Engineer: The target is an antibiotic biosynthesis monooxygenase from the Terrabacteria group, and the binder is a nanobody. Residues are numbered straight along each chain as shown.

Target sequence: MFVHMSIHHPKPGKSEDLIASMHRFGSALEGAAGLREVHTLKDSRTGKLIGLAIWESEEAFRAGVSAARSAVENDPLEDWEEASEGFWLSKV

Starting binder: QVQLQESGGGLVQAGGSLRLSCAASGSTFSIYEMGWYRQAPGKEREFVATIIDSGSTFYADSVKGRFTISRDNAKNTVYLQMNSLKPEDTAVYYCAVELERPNFKGLGRLYWGQGTQVTVSS

Predicted starting complex, target first:
Amino acid sequence: MFVHMSIHHPKPGKSEDLIASMHRFGSALEGAAGLREVHTLKDSRTGKLIGLAIWESEEAFRAGVSAARSAVENDPLEDWEEASEGFWLSKV
Amino acid sequence: QVQLQESGGGLVQAGGSLRLSCAASGSTFSIYEMGWYRQAPGKEREFVATIIDSGSTFYADSVKGRFTISRDNAKNTVYLQMNSLKPEDTAVYYCAVELERPNFKGLGRLYWGQGTQVTVSS
């Protein structure tokens, strides 16, 4: 099991634009070999947005993620979010 | 932008070896990560191997112990030494590079070469 997680800090009034971008990213992953689940999540206490993709392996993630990156590469994310962070996670 | 040129592909018998090279050229960019992917006819592209600027490597399980990735930072060139080749290694091999440290979801933008054909006969 390999997990790609992202944390996004939306700018005031821009959460919907950012969510739409995260959905385009997740939609571009659908059908990728070894993808188990993909979710766009909101932290109800802080309003942070979480992208979560669960994969069979890191190899599958590396093979499948480039299409998703390309699907949103021209989004003006600096207008919609203060920052984002990404995590490449293995089960321990 | 960055331009990538793969070389070293060809036809080889099972058990043989090939060495792929990929030279990156363009403006003055630092290259964070260089790697190889492959795609066989009718199949999805799969990850093969990668190496970052510090020299750390990661391999797909199917190639561990048979393939070795290395890079020459002065030449902005990545190499893939492929030993003990099998017919299932037959694919178009693509070079990919990431120019800067990941800042978007922990992902950098990847640039791709045109690919080089590797054919392993049984």
């Amino acid at each position: 099991m390999f997990v790609h997680m992202s944390i996004h800090h939306p700018k005031p009034g821009k959460s919907e634009d950012l969510i739409a971008s995260m959905h385009r990213f997740g939609s571009a992953l659908e059908g990728a070999a070894g993808l188990r689940e993909v979710h766009t999540l909101k932290d109800s206490r802080t309003g942070k947005l979480i992208g979560l993709a669960i994969w069979e392996s890191e190899e599958a993630f590396r093979a499948g993620v480039s299409a998703a990156r390309s699907a949103v590469e021209n989004d003006p994310l600096e207008d919609w979010e203060e920052a984002s962070e990404g995590f490449w996670l293995s089960k321990v | 932008q960055v331009q990538l040129q793969e070389s070293g592909g060809g036809l080889v018998q099972a058990g043989g070896s090939l060495r792929l090279s990929c030279a990156a050229s363009g403006s003055t960019f630092s290259i964070y990560e260089m790697g190889w992917y492959r795609q066989a006819p009718g199949k999805e592209r799969e990850f093969v191997a990668t190496i970052i600027d510090s020299g750390s490597t990661f391999y797909a399980d199917s190639v561990k112990g048979r393939f070795t990735i290395s890079r020459d930072n002065a030449k902005n060139t990545v190499y893939l030494q492929m030993n003990s080749l099998k017919p299932e290694d037959t694919a178009v091999y693509y070079c990919a590079v990431e120019l800067e440290r990941p800042n978007f979801k922990g992902l950098g933008r990847l640039y791709w070469g045109q690919g080089t054909q590797v054919t392993v006969s049984s």

Every structure and every verdict on binding here comes from computed models; nothing has been measured. The first design makes three swaps in the binder at once, I52L/S56R/N103R, with 52 and 56 in CDR2 and 103 in CDR3. Does it bind better or worse than the start?

Analyst: Better, by prediction, so all three swaps carry forward. In the start, I52 and S56 make no steady contact with the target, and N103 only grazes the target's S84. In the new model L52 rests against the target's R62, R56 forms a salt bridge with its E58, and R103 pairs backbone to backbone with S84. The likely gain at 56 is opposite charge, an arginine beside an acidic residue. But the whole pose shifts and the swaps come together, so none can be credited alone.

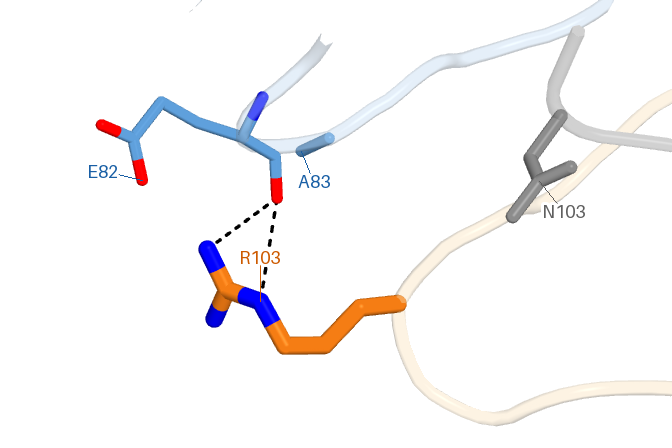
N103R in the binder, with the old binder laid onto the new pose: old side chain gray, new one orange, and the target's E82 and A83 blue. Here and below, any dashes link polar atoms that lie close in one sampled model; some don't hold up in repeat predictions, and the text doesn't count them.

Engineer: Next is F29Y in CDR1, a single swap on that design. Does the binder become less sticky toward the target?

Analyst: No, it is predicted to become stickier, and Y29 joins the best design so far. The contacts don't say why. Neither F29 nor Y29 steadily touches the target, so all the swap visibly does is add a hydroxyl to a ring away from the interface.

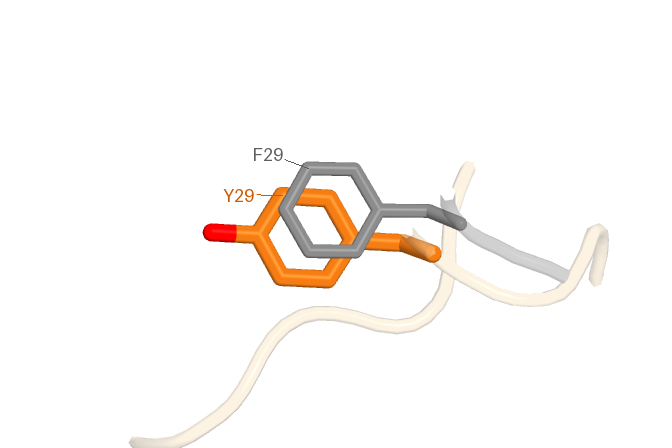
F29Y in the binder, with no target residue close enough to be drawn.

Engineer: T57A in CDR2 trims a small polar side chain to a methyl group. Does it strengthen, weaken or preserve binding?

Analyst: It preserves binding, by this estimate, so T57 stays. Neither residue steadily contacts the target, which probably explains the small effect. In the T57A model the side chain of the binder's R103 also bonds to the backbone of the target's E82, but that extra contact brings no predicted gain.

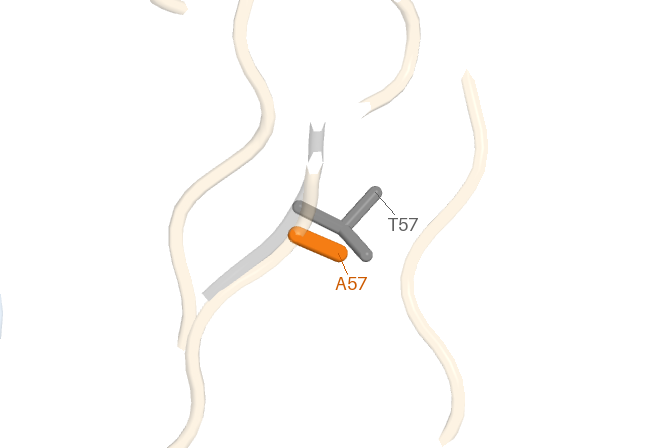
T57A in the binder, with no target residue close enough to be drawn.

Engineer: F104R in CDR3 replaces an aromatic ring with a positive charge. Is it favourable or unfavourable?

Analyst: Neither; it looks neutral in the predictions, and F104 stays. The phenylalanine lies against the target's E78, E81, E82 and A83. The arginine keeps only the E78 part of that packing but forms a salt bridge with E81. A plausible reading is that the new charge pairing makes up for the lost ring contact, since this part of the target is rich in acid.

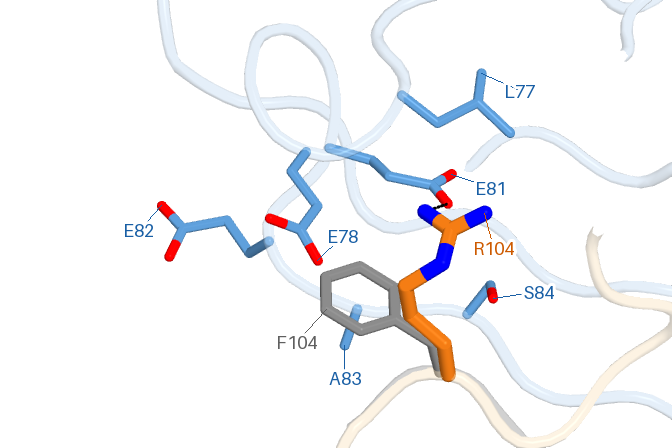
F104R in the binder, with the target's L77, E78, E81, E82, A83 and S84.

Engineer: G106E, also in CDR3, puts a long acidic side chain where there is only a glycine. Would you anticipate weaker binding than the best design so far?

Analyst: Yes, far weaker binding is predicted, and G106 stays. The glycine sits lightly against the target's S84, E85, G86 and W88. E106 loses those touches and brings its negative charge close to the target's E81. The backbone bond from the binder's G108 to the target's R69 also disappears. Repulsion between like charges is the likeliest reason, though the added bulk may matter too.

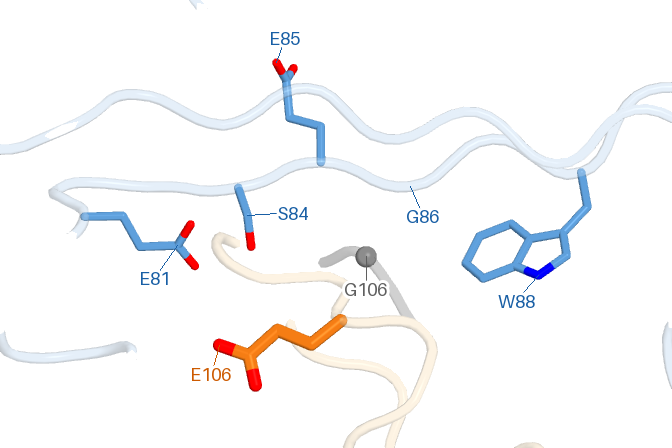
G106E in the binder, with the target's E81, S84, E85, G86 and W88.

Engineer: F58I in CDR2 swaps an aromatic side chain for a smaller, branched one. Better or worse?

Analyst: Much worse, by prediction, so F58 stays. The phenylalanine packs against the target's E58, E59 and R62, while the isoleucine reaches only R62. The bond from the binder's G108 to R69 is lost here as well. The flat ring probably covers this charged surface in a way the smaller side chain can't.

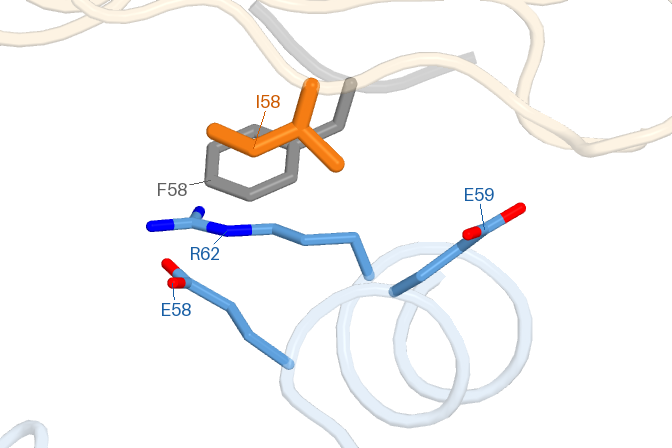
F58I in the binder, with the target's E58, E59 and R62.

Engineer: L110I, late in CDR3, keeps the side chain greasy and nearly the same size. Does the binder lose its grip?

Analyst: No, its predicted grip is about equal, and L110 stays. Both residues pack on the target's R69, which fits so mild a change in shape. Around them, the binder's F47 and L107 lose some contacts while R101, R103 and K105 gain some, with no clear net effect.

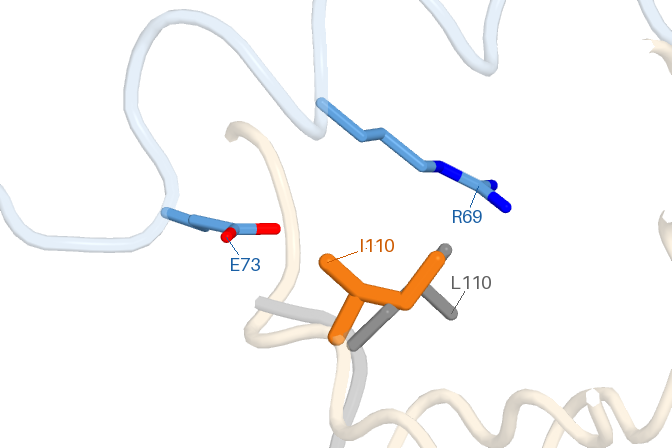
L110I in the binder, with the target's R69 and E73.

Engineer: L52I/F58Y/F104Y changes two CDR2 positions and one in CDR3. Does it strengthen, weaken or preserve binding?

Analyst: It weakens binding severely, by this estimate, and none of the three is kept. I52 only grazes the target's R62, where L52 packs on it. Y58 gains a hydrogen bond to the target's E58 but no longer packs on E59. Y104 keeps all of F104's packing and adds bonds to the backbone of E81 and E82. So new hydrogen bonds don't rescue the design. The weaker packing in CDR2 may be to blame, but the bundle can't show which swap does the harm.

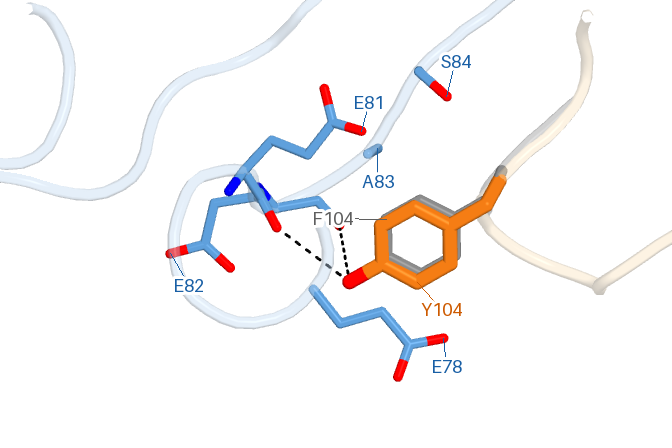
F104Y in the binder, with the target's E78, E81, E82, A83 and S84.

Engineer: E98D/R101L/R103M alters three charged CDR3 positions. Favourable or unfavourable?

Analyst: Strongly unfavourable, by prediction, so E98, R101 and R103 all stay. In the best design so far, E98 has a salt bridge with the target's R69, R101 has one with its E78, and R103 pairs through its backbone with S84. The model can't place the variant reliably, so its new contacts can't be read. Removing two positive charges that face an acidic surface is a reasonable suspect, but the three effects can't be separated.

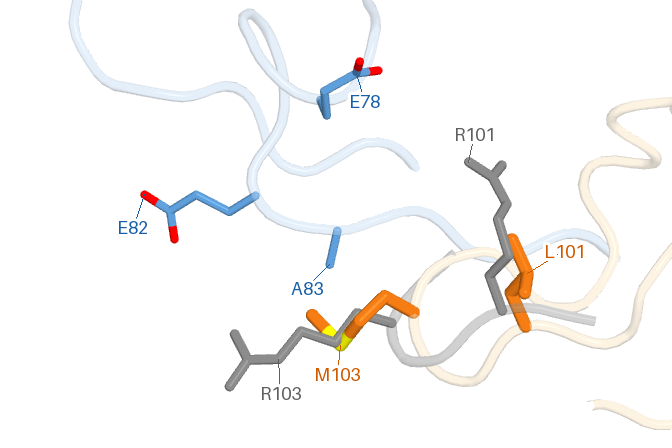
R101L and R103M in the binder, with the target's E78, E82 and A83.

Engineer: R56D/T57A/F58Y changes three neighbours in CDR2. Would you anticipate weaker binding?

Analyst: Yes, weaker binding is predicted, and the three originals stay. R56 loses its salt bridge with the target's E58, and D56 finds no steady contact in its place. Y58 bonds to E58 but gives up its packing on E59. T57A was neutral alone, so suspicion falls on the other two. An aspartate near acidic E58 is a poor match in charge, though F58Y may share the blame.

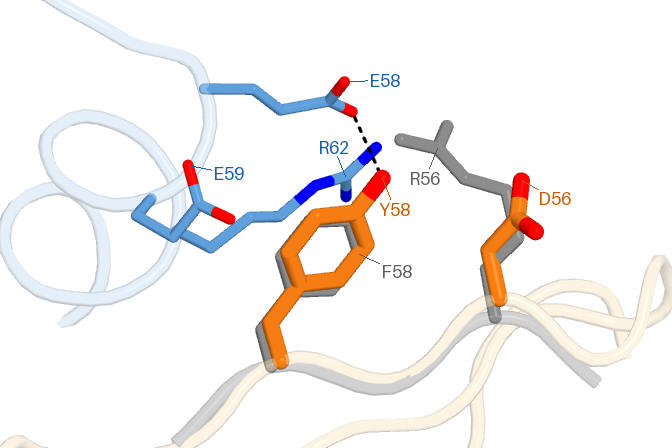
R56D and F58Y in the binder, with the target's E58, E59 and R62.

Engineer: F58L/E98R/F104W combines one CDR2 swap with two in CDR3. Better or worse?

Analyst: Far worse, by prediction, and nothing carries over. No reliable placement comes out of the model, so the new side chains' contacts are unknown. What is at stake is F58's packing on the target's E58, E59 and R62, E98's salt bridge with R69, and F104's packing around E81. E98R would set a positive charge where the target already has one, a likely problem, but the swaps can't be judged separately.

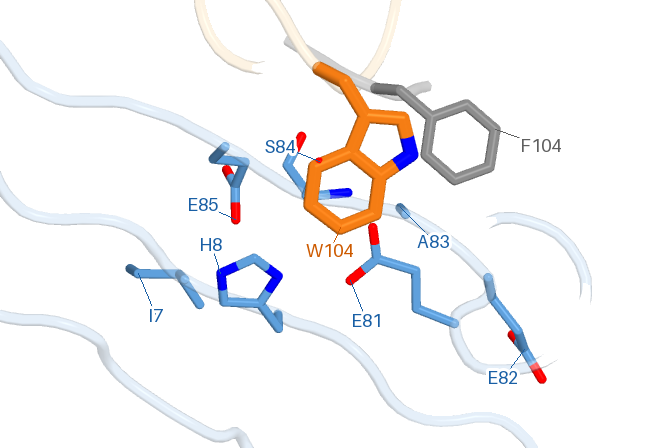
F104W in the binder, with the variant laid onto the earlier design's pose, near the target's I7, H8, E81, E82, A83, S84 and E85.

Engineer: L52E in CDR2 exchanges a greasy side chain for an acidic one, facing the target's R62. Does the binder become less sticky?

Analyst: Yes, less sticky, by prediction, so L52 stays. E52 does form a salt bridge with R62, but it also sits close to the target's acidic E58. Nearby, the binder's F58 loses its packing on E59. Repulsion from E58 probably offsets what the salt bridge offers.

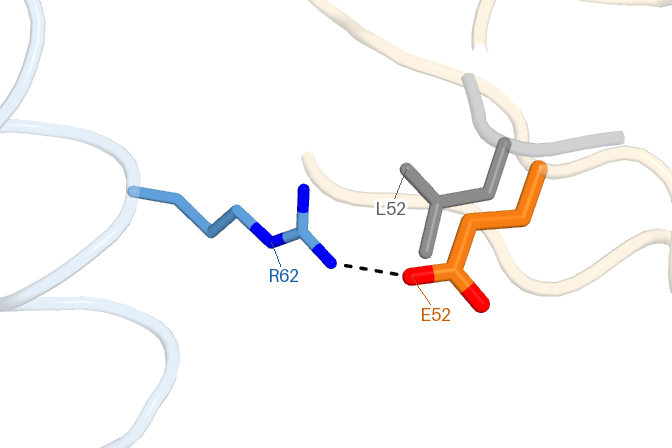
L52E in the binder, with the target's R62.

Engineer: Y32S/F58I/E98H touches CDR1, CDR2 and CDR3 together. Does it strengthen, weaken or preserve binding?

Analyst: It weakens binding greatly, by this estimate, and all three are dropped. Y32 only brushes the target's R62, while F58 and E98 make the fuller contacts already described. The variant has no trustworthy pose to inspect. F58I alone was already predicted to be far worse, so it could account for much of this; what Y32S and E98H add stays unknown.

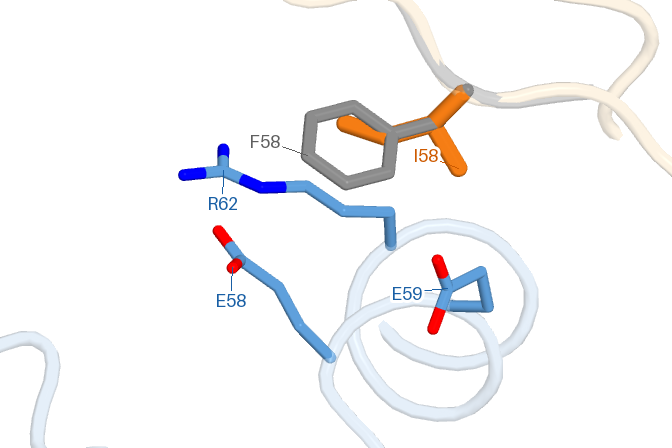
F58I in the binder, with the variant laid onto the earlier design's pose, near the target's E58, E59 and R62.

Engineer: G106L returns to the CDR3 glycine, this time with a greasy, uncharged side chain. Favourable or unfavourable?

Analyst: Very unfavourable, by prediction, so G106 stays. L106 actually packs on more of the target, touching H4, S6, G86 and W88, but the backbone pairing between the binder's K105 and the target's S84 is lost. With both a charged and a greasy side chain failing here, the likeliest reading is that the spot has little room for any side chain.

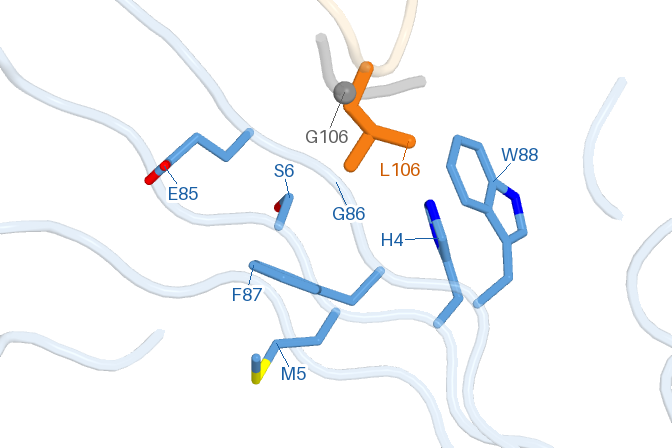
G106L in the binder, with the target's H4, M5, S6, E85, G86, F87 and W88.

Engineer: E98S in CDR3 takes away the acidic partner of the target's R69. Would you anticipate weaker binding?

Analyst: No, better binding is predicted, and S98 joins the best design so far. That is surprising, because the salt bridge goes and S98 only skims R69. The side chain of R103 now also bonds to the backbone of the target's E82, but the same bond appeared in designs that were merely level, so it doesn't explain the gain. The contacts leave this one open.

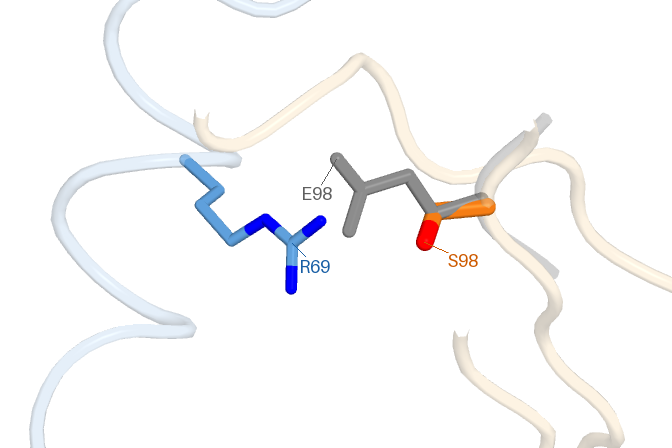
E98S in the binder, with the target's R69.

Engineer: R103W, on that design, puts a large aromatic in place of a CDR3 arginine. Better or worse?

Analyst: Far worse, by prediction, so R103 stays. The arginine bonds through its side chain to the backbone of the target's E82 and pairs through its own backbone with S84. The tryptophan has no dependable pose, so its contacts can't be compared. Losing a positive, hydrogen-bonding side chain beside an acidic stretch is the probable cost.

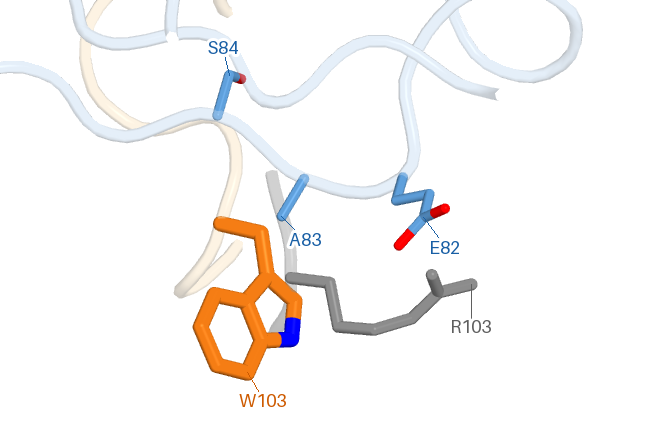
R103W in the binder, with the target's E82, A83 and S84.

Engineer: Which design ends up best overall?

Analyst: The one with E98S, which also carries I52L/S56R/N103R and F29Y. It is predicted to bind far better than the start, with moderate confidence in its modelled interface.

Final binder: QVQLQESGGGLVQAGGSLRLSCAASGSTYSIYEMGWYRQAPGKEREFVATILDSGRTFYADSVKGRFTISRDNAKNTVYLQMNSLKPEDTAVYYCAVSLERPRFKGLGRLYWGQGTQVTVSS

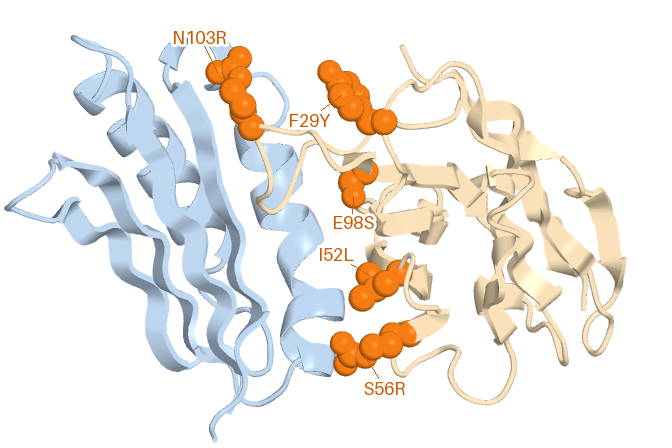
The whole final complex, with the target pale blue, the binder pale orange, and the side chains that differ from the start shown as orange spheres.

Engineer: So what does this target want from a binder?

Analyst: The predictions favor positive charge against its acidic patches. R56 pairs with the target's E58, R101 with E78, and R103 sits at E82 and S84. R103W alone is heavily penalized; the evidence at 56 and 101 comes only from combined swaps.

Position 58 wants a phenylalanine across E58, E59 and R62. Isoleucine fails there alone, while tyrosine and leucine appear only in losing bundles. Position 52 suits a leucine on R62, and an acid there is disfavored. Position 106 should stay glycine.

Some places are forgiving: T57A, F104R and L110I all come out level. In the final model E33 also forms salt bridges with the target's R62 and R69, and L107 packs into a pocket lined by H4, F25, F61, V65 and R69, though neither position was varied.

What to avoid is acidic side chains near the target's glutamates, and bulk at 106. Nor should contacts be simply counted: G106L gains packing and fails, while E98S gives up a salt bridge and improves. F29Y helps without touching the target at all, so some of what the predictions favor remains unexplained.